# Side-chain swaps in a minibinder against glycine cleavage system H protein

The target was glycine cleavage system H protein from Dikarya.

Target sequence: MLRTAIRPIARTATLAHRQTLIRAPFPALTRSVVTKRYTVEHEWVAFDDSTGLGTIGITDYAQKALGDVVYVEVSEQGTQVAKGEEMGAVESVKAASDIFAPVGGQIAEVNEALEDQPDLLNKSPEQDAMSTCAGWLAKIKLSNPGEFDELLNEDAYKAHCAGSEEAS

Starting binder sequence: GEDEFIEKVRNLFKEFKKVEKEFKKSGKKDSKLEEKLKRLLEDFKELVKLAKDEEARERLLKFFMRHFFKVLQ

Computed backbone of the complex, before any changes:
């Protein structure tokens, strides 16, 4: 009785007994869940709940509306941004669009390939860092993951875009 | 035609961004940096002339002023 009740609570002491069990790495069991959400400003966020990182970019809808991208600017790595704060710009000869942070946090990484190849936003706007030709903008370490839950899911974003097409 | 114009704009803005970064890092313009800036400015003026219409020219000028004006001071 007493030993059984203590085992679940005394994890380190119980783990010493469990160390007769095989200690194997679990890389296949650490697979994160990545969920994608959107803003009405045509940004996407792919949030990895295991790391707290959100990869952001512009949607395929946005790159089509912009045309050929000639310039991309994103706030530097380490910058703190609030949800809705301007964090960069995408420019074409046809149009310009400011980038608003879809979630608040610290910019952990910026896609430096866009400096040499801004047309990656046209070719692969919704591709993340898993591809050599990825057009993502930045990765943000979210300060408040609840802000991600406030964003549009795919169906709501599609409905938003359908309403906008009549104006185009 | 249009593809060549877009690529020239991309290359020019890339070079201006490099100059801006170098200026921010040093805080001062040396003669080499000023020469690069003068050459890029001439290239920009030629690109503005190549723009297909007045709206495209105005957009390029507004873009340049928005992003690169500080380097010109």
């Amino acid at each position: 009785m007493l030993r059984t009740a203590i085992r679940p609570i005394a994890r380190t002491a119980t783990l010493a007994h469990r160390q007769t069990l095989i200690r194997a790495p679990f890389p296949a069991l650490t697979r994160s869940v990545v969920t994608k959400r959107y803003t009405v400003e045509h940004e996407w966020v792919a949030f990895d709940d295991s790391t707290g990182l959100g990869t952001i970019g512009i949607t395929d809808y946005a790159q089509k509306a912009l045309g050929d991208v000639v310039y991309v600017e994103v706030s530097e790595q380490g910058t703190q941004v609030a949800k809705g704060e301007e964090m960069g710009a995408v420019e074409s000869v046809k149009a310009a669009s400011d980038i608003f942070a879809p979630v608040g946090g610290q910019i952990a990484e910026v896609n430096e390939a866009l400096e040499d190849q801004p047309d990656l936003l046209n070719k692969s706007p919704e591709q993340d860092a898993m591809s050599t030709c990825a057009g993502w903008l930045a990765k943000i370490k979210l300060s408040n993951p609840g802000e991600f839950d406030e964003l549009l899911n795919e169906d709501a974003y599609k409905a938003h875009c359908a309403g906008s097409e009549e104006a185009s | 035609g249009e593809d060549e114009f877009i690529e020239k704009v991309r290359n020019l803005f890339k070079e201006f961004k490099k100059v801006e970064k170098e200026f921010k890092k040093s805080g001062k313009k040396d003669s080499k940096l000023e020469e690069k800036l003068k050459r890029l400015l001439e290239d920009f003026k030629e690109l503005v002339k190549l723009a297909k219409d007045e709206e495209a020219r105005e957009r390029l000028l507004k873009f340049f002023m928005r992003h690169f004006f500080k380097v010109l001071q």

Every structure here was predicted, and every binding outcome was inferred from those models rather than measured.

## Trial 1: V9F and F68Y

Swapping V9F in helix 1 and F68Y in helix 3 left predicted affinity about where it was. The new F9 rested against target V70, as valine had, while Y68 gave up the contact that phenylalanine had made with target Y71. Binder L60 reached target V93, but binder K14 lost its salt bridge to target D116. Gains and losses may have cancelled, and the starting design remained the running best.

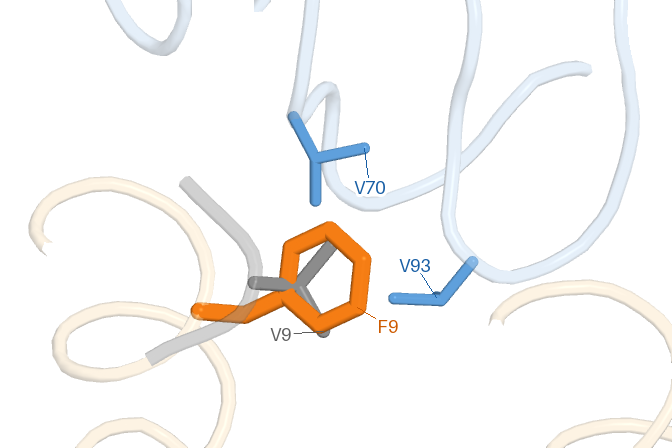
V9F beside target V70 and V93, with the old side chain gray, the new one orange and target residues blue. Dashes in these pictures mark polar contacts in a single prediction; some don't hold up in repeat predictions, and the text doesn't count them.

## Trial 2: E2R and K14D

With E2R and K14D together in helix 1, computed binding went down sharply. Binder E2 had made no lasting contact, whereas K14 had formed a salt bridge with target D116. The variant could not be placed reliably on the target. An aspartate facing D116 would plausibly turn attraction into repulsion, though E2R may have contributed too. Both swaps were dropped.

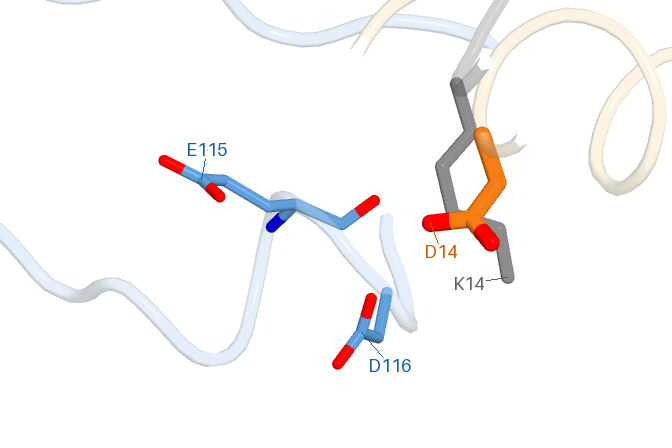
K14D with target E115 and D116.

## Trial 3: F5K

The helix 1 swap F5K lowered predicted affinity and was discarded. Phenylalanine had only grazed target V93, yet with lysine the model found no dependable arrangement of the complex. So faint a contact hardly explains the loss. The ring may instead have supported the binder's own hydrophobic packing, a job poorly suited to a charged side chain.

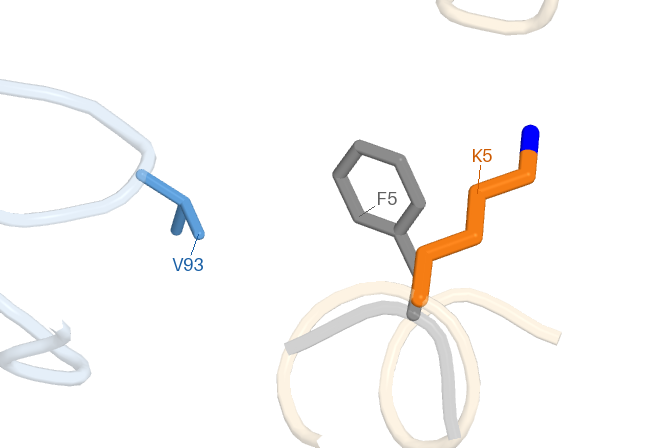
F5K and target V93.

## Trial 4: K14R

K14R, also in helix 1, made little difference to computed binding. Arginine lay against target D116 and kept the salt bridge, adding a hydrogen bond to that residue's backbone. Positive charge seemed to be what counted here, and lysine already supplied it, so the running best kept K14.

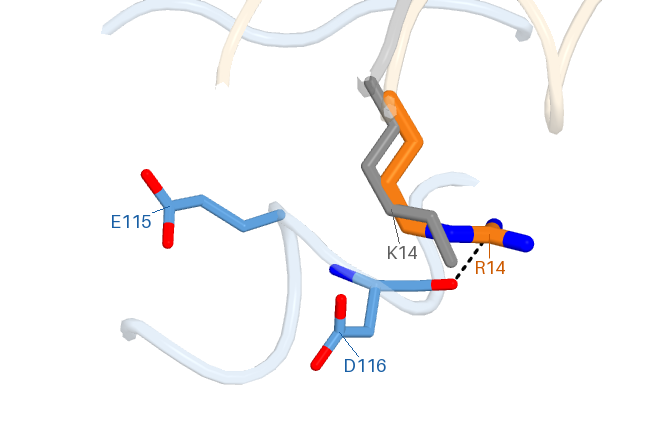
K14R alongside target E115 and D116.

## Trial 5: V9L

With V9L alone, predicted affinity was higher. Leucine met target V70 just as valine had, and its extra carbon probably let helix 1 fit that hydrophobic side chain more snugly. Binder I6 now also touched V70, and binder L60 reached target E91. Some contacts went, including the hydrogen bond from binder K17 to the backbone of target V72. The V9L design became the running best.

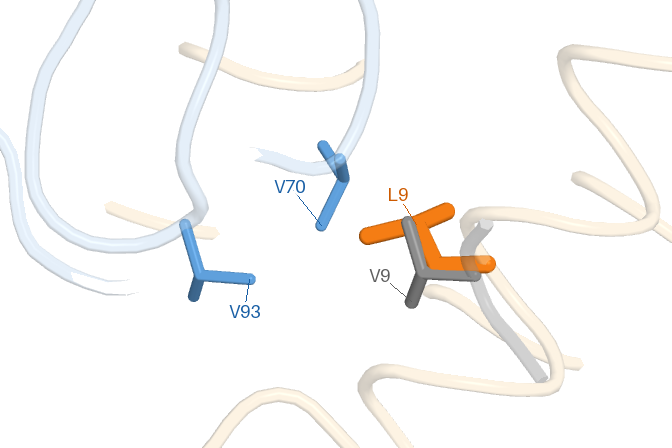
V9L near target V70 and V93.

## Trial 6: R59N and F64H

When R59N and F64H were made together in helix 3, computed binding went up. Binder R59 had formed a salt bridge with target E91 and hydrogen bonds to the target backbone at S92, V93 and A95. The shorter asparagine bonded to the backbone of target K94 instead.

Binder F64 had had no regular partner on the target, but histidine hydrogen-bonded to E91 and the S92 backbone, apparently taking over part of arginine's role. Binder K17 also recovered its bond to target V72. This trial could not divide the credit, and both swaps were carried forward.

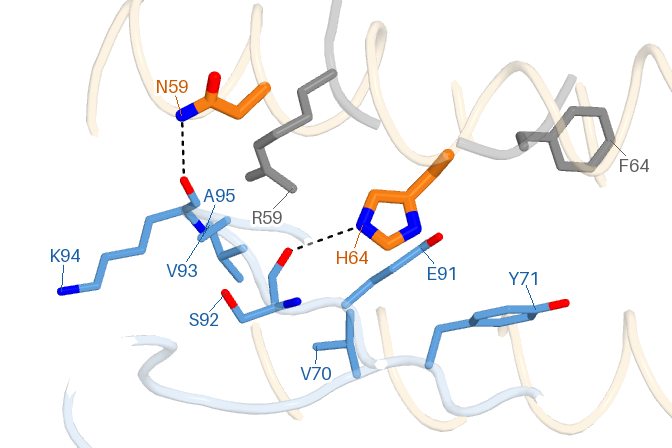
R59N and F64H with target V70, Y71 and the stretch from E91 to A95.

## Trial 7: R10K

R10K in helix 1 gave a much lower predicted affinity. Arginine had hydrogen-bonded to the backbone of target V69 while lying against target V70, P118 and D119. Lysine kept the V70 contact and made a salt bridge with D119, but lost the backbone bond and P118. Charge alone was apparently no substitute for the broad, hydrogen-bonding guanidinium group, and R10 stayed.

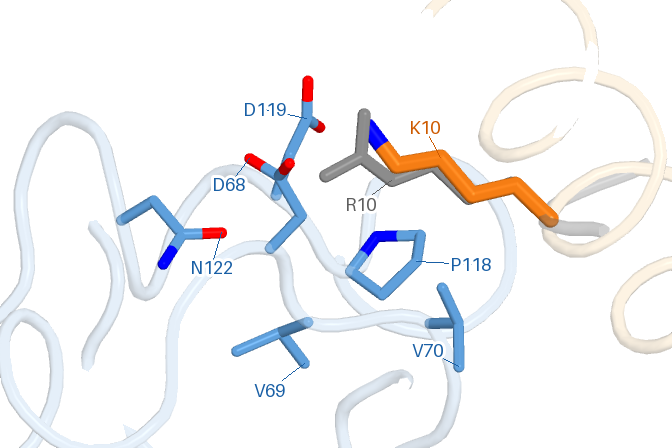
R10K among target V69, V70, P118, D119 and N122.

## Trial 8: K17E and L60Y

Pairing K17E in helix 1 with L60Y in helix 3 sent computed binding far down. Binder K17 had leaned on target Y71 and bonded to the backbone of target V72, while binder L60 had covered target V93. No trustworthy complex emerged for the variant. Glutamate cannot donate lysine's hydrogen bond, and tyrosine may have crowded V93, so either could have been responsible. Neither was kept.

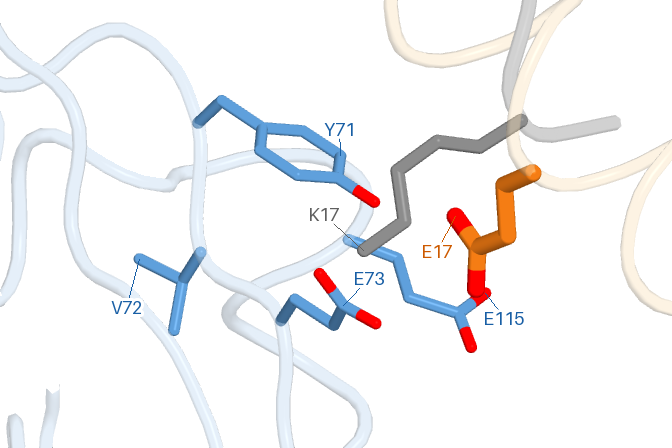
K17E with target Y71, V72, E73 and E115.

## Trial 9: K70S

After K70S in helix 3, predicted affinity was lower. Lysine had only brushed target E73, and serine made no persistent contact. Elsewhere, binder K14 lost its packing against target D116, while binder R66 gained a salt bridge to target D98. Removing a positive charge near an acidic surface may have cost more than the light contact suggested. The running best retained lysine.

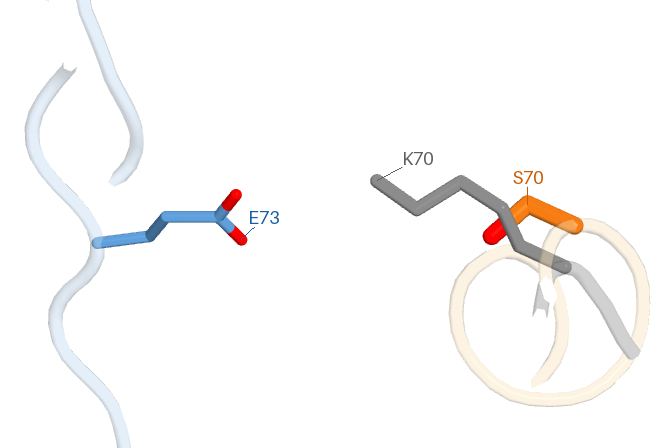
K70S and target E73.

## Trial 10: I6V

Computed binding held roughly steady with I6V in helix 1. Isoleucine had touched target D68 and V93, and valine, a carbon smaller, reached only D68. The V93 contact from this position therefore looked dispensable, but the swap offered no gain and was not adopted.

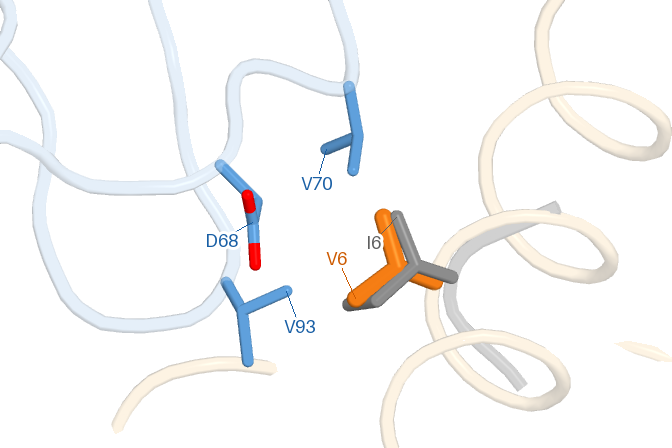
I6V near target D68, V70 and V93.

## Trial 11: F63I

F63I in helix 3 made predicted affinity much higher. Phenylalanine had sat against target A95 and A96, whereas isoleucine lay against target E91. Binder N59 exchanged its backbone bond at target K94 for one at S92, and binder H64 let go of E91. Over in helix 1, binder K17 gained contact with target E115, and binder E20 hydrogen-bonded to target Y71.

Changes this widespread suggested that replacing the bulky ring had let both helices settle better on the target. This design became the running best.

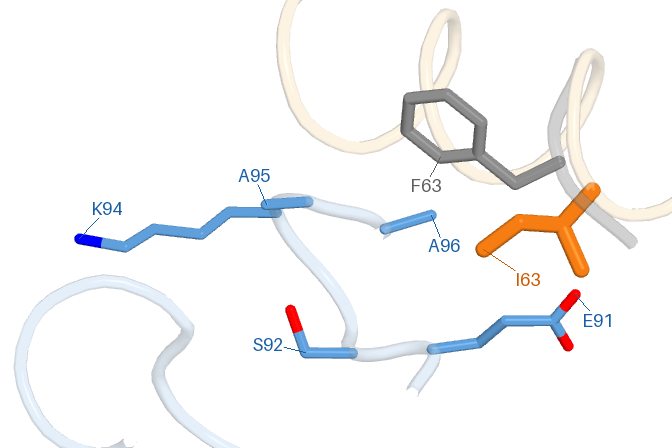
F63I with target E91, S92, K94, A95 and A96.

## Trial 12: L9Y

With L9Y in helix 1, computed binding went down steeply. Tyrosine still touched target V70, but binder K17 lost its hold on target V72 and E115, and binder E20 lost its bond to target Y71. The long, polar-tipped ring may have displaced the helix. Phenylalanine had brought no gain here either, albeit alongside F68Y in an earlier design. Leucine looked the best fit and was retained.

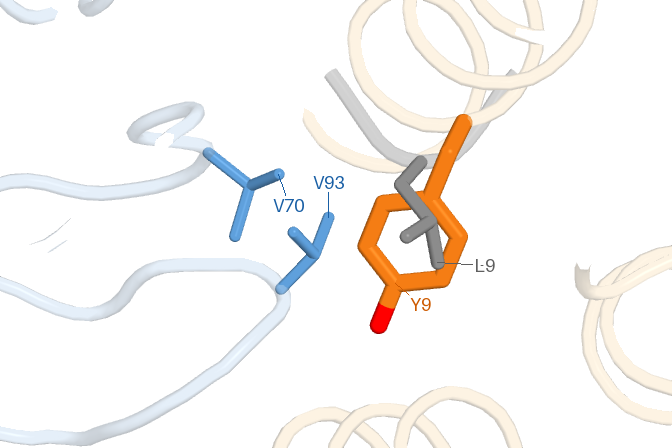
L9Y beside target V70 and V93.

## Trial 13: F13M

Predicted affinity came out lower for F13M in helix 1. The phenylalanine ring had spanned target V70 and Y71, while methionine reached only Y71. A thin, flexible chain probably covered this hydrophobic patch less well than a flat ring, and the swap was set aside.

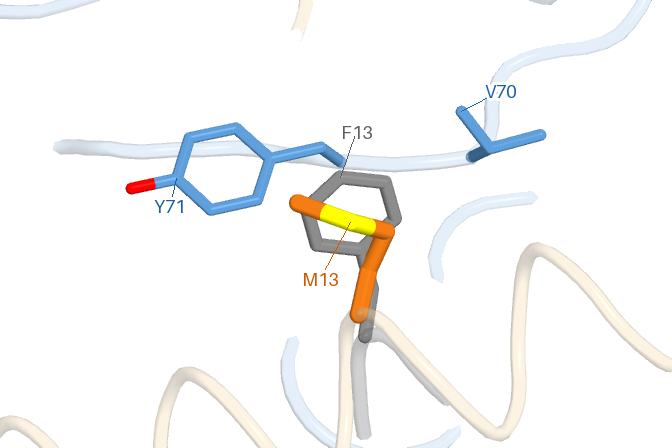
F13M with target V70 and Y71.

## Trial 14: K70R

The helix 3 swap K70R left computed binding essentially unchanged. In the running best, binder K70 by now formed a salt bridge with target E73, and arginine did the same. Binder R66 added a bridge to target D98 without evident benefit. Taken with K70S, this suggested that either long, positive side chain would serve, and lysine stayed.

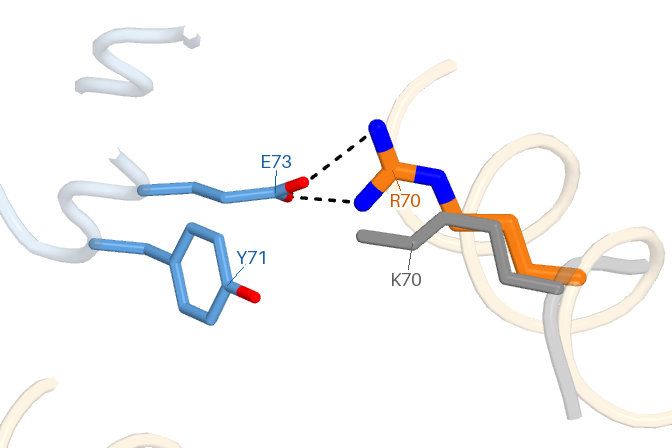
K70R near target Y71 and E73.

## Trial 15: K21Y and H67R

Combining K21Y in helix 1 with H67R in helix 3 left predicted affinity far lower. Binder K21 had made a salt bridge with target E115, whereas tyrosine merely skimmed target E76. Binder R67 kept histidine's contact with target Y71 and replaced its hydrogen bond to target E91 with a salt bridge. Meanwhile binder N59 lost its backbone bonds to target S92 and V93.

The missing charge pair could have been to blame, as could a shift of helix 3 around the longer arginine. The swaps were not tested separately, and both were rejected.

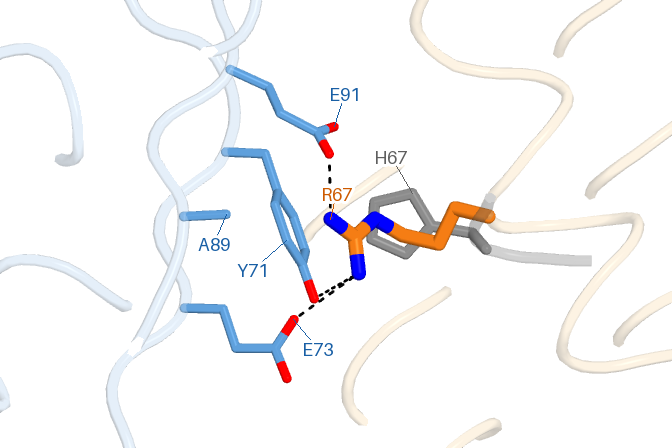
H67R among target Y71, E73, A89 and E91.

## Trial 16: N59R

N59R restored the starting residue in helix 3, and computed binding went down. Asparagine had hydrogen-bonded to the target backbone at S92 and V93 and rested against target K94 and A95. Arginine kept only the K94 contact, and helix 1 lost its contacts with target E115. This single swap supported keeping asparagine, at least with binder I63 and H64 present, perhaps because a short amide could sit close against the target loop.

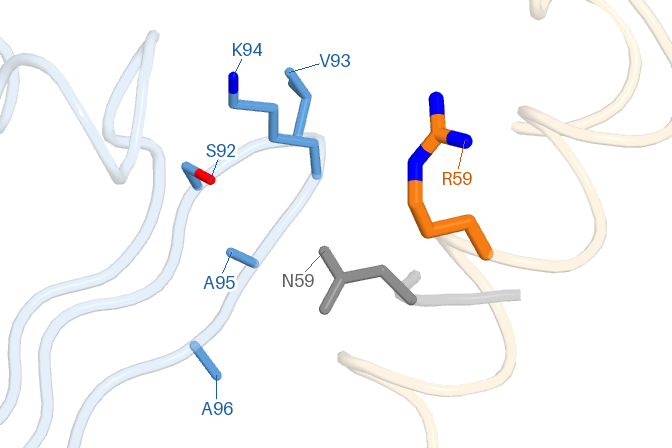
N59R along target residues S92 to A96.

## Trial 17: F5I

For F5I in helix 1, predicted affinity was much lower. The ring's marginal contact with target V93 disappeared, as did the distant bond between binder E20 and target Y71. The local contacts did not account for so large a drop. Since both lysine and hydrophobic isoleucine had fared badly here, the binder may have needed the ring itself to hold its shape, and F5 was kept.

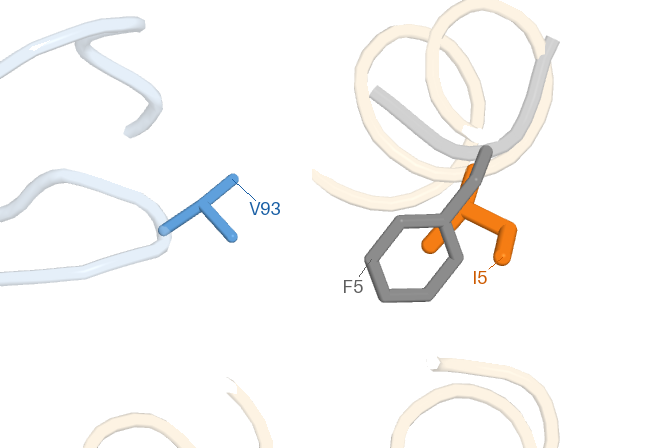
F5I and target V93.

## Trial 18: F13E

F13E in helix 1 drove computed binding down a long way. Glutamate still met target Y71, but it lost target V70 and brought a negative charge close to target E91. Binder E20 also lost its bond to Y71, although binder F16 gained contact with that ring. Repulsion on top of poorer hydrophobic cover would explain why glutamate fared worse than methionine. The swap was dropped.

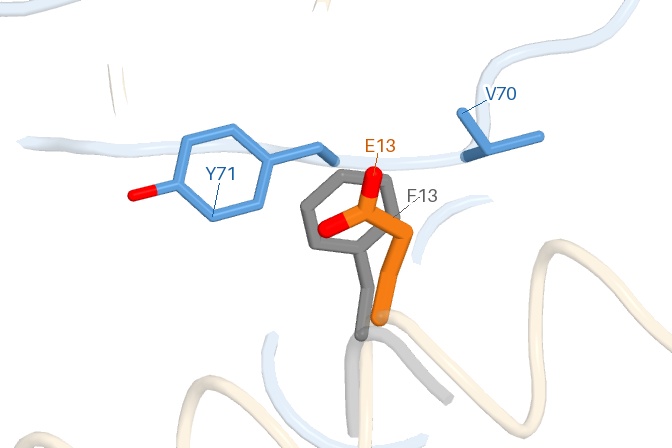
F13E beside target V70 and Y71.

## The design carrying V9L, R59N, F63I and F64H

The best design overall came from trial 11, and its predicted affinity was far higher than that of the starting binder.

Final binder sequence: GEDEFIEKLRNLFKEFKKVEKEFKKSGKKDSKLEEKLKRLLEDFKELVKLAKDEEARENLLKIHMRHFFKVLQ

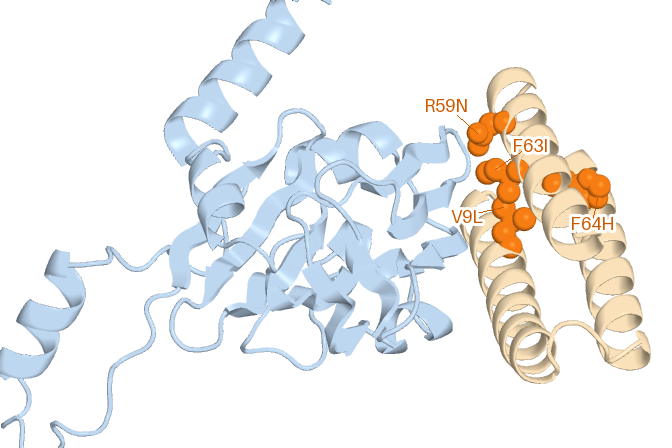
The whole final complex, with the target pale blue, the binder pale orange and side chains that differ from the start as orange spheres.

## What the predictions favored

The predictions favored hydrophobic cover for target V70 and Y71, supplied by a leucine at binder position 9 and a phenylalanine at 13. Next to these, binder position 10 called for arginine, which in the final model hydrogen-bonded to target N122 and the V69 backbone and paired with target D119.

Around that centre, positive side chains met the target's acidic surface: binder K14 at target D116, binder K17 and K21 at target E115, binder R66 at target E91 and binder K70 at target E73. Arginine served about as well as lysine at binder positions 14 and 70.

Along the target stretch from E91 to A95, the models preferred compact residues on helix 3, with asparagine at 59 to bond to the backbone and isoleucine at 63. Binder L60 covered target V93, and binder H67 bridged target Y71 and E91. Binder H64 ended with no steady contact, and its own contribution was never isolated.

The predictions argued against tyrosine at binder position 9, lysine at 10, methionine or glutamate at 13 and serine at 70. Every variant that added an acidic residue to the binding face had much lower predicted affinity, although only F13E tested this alone. They also favored leaving binder F5 in place, however little of the target it touched.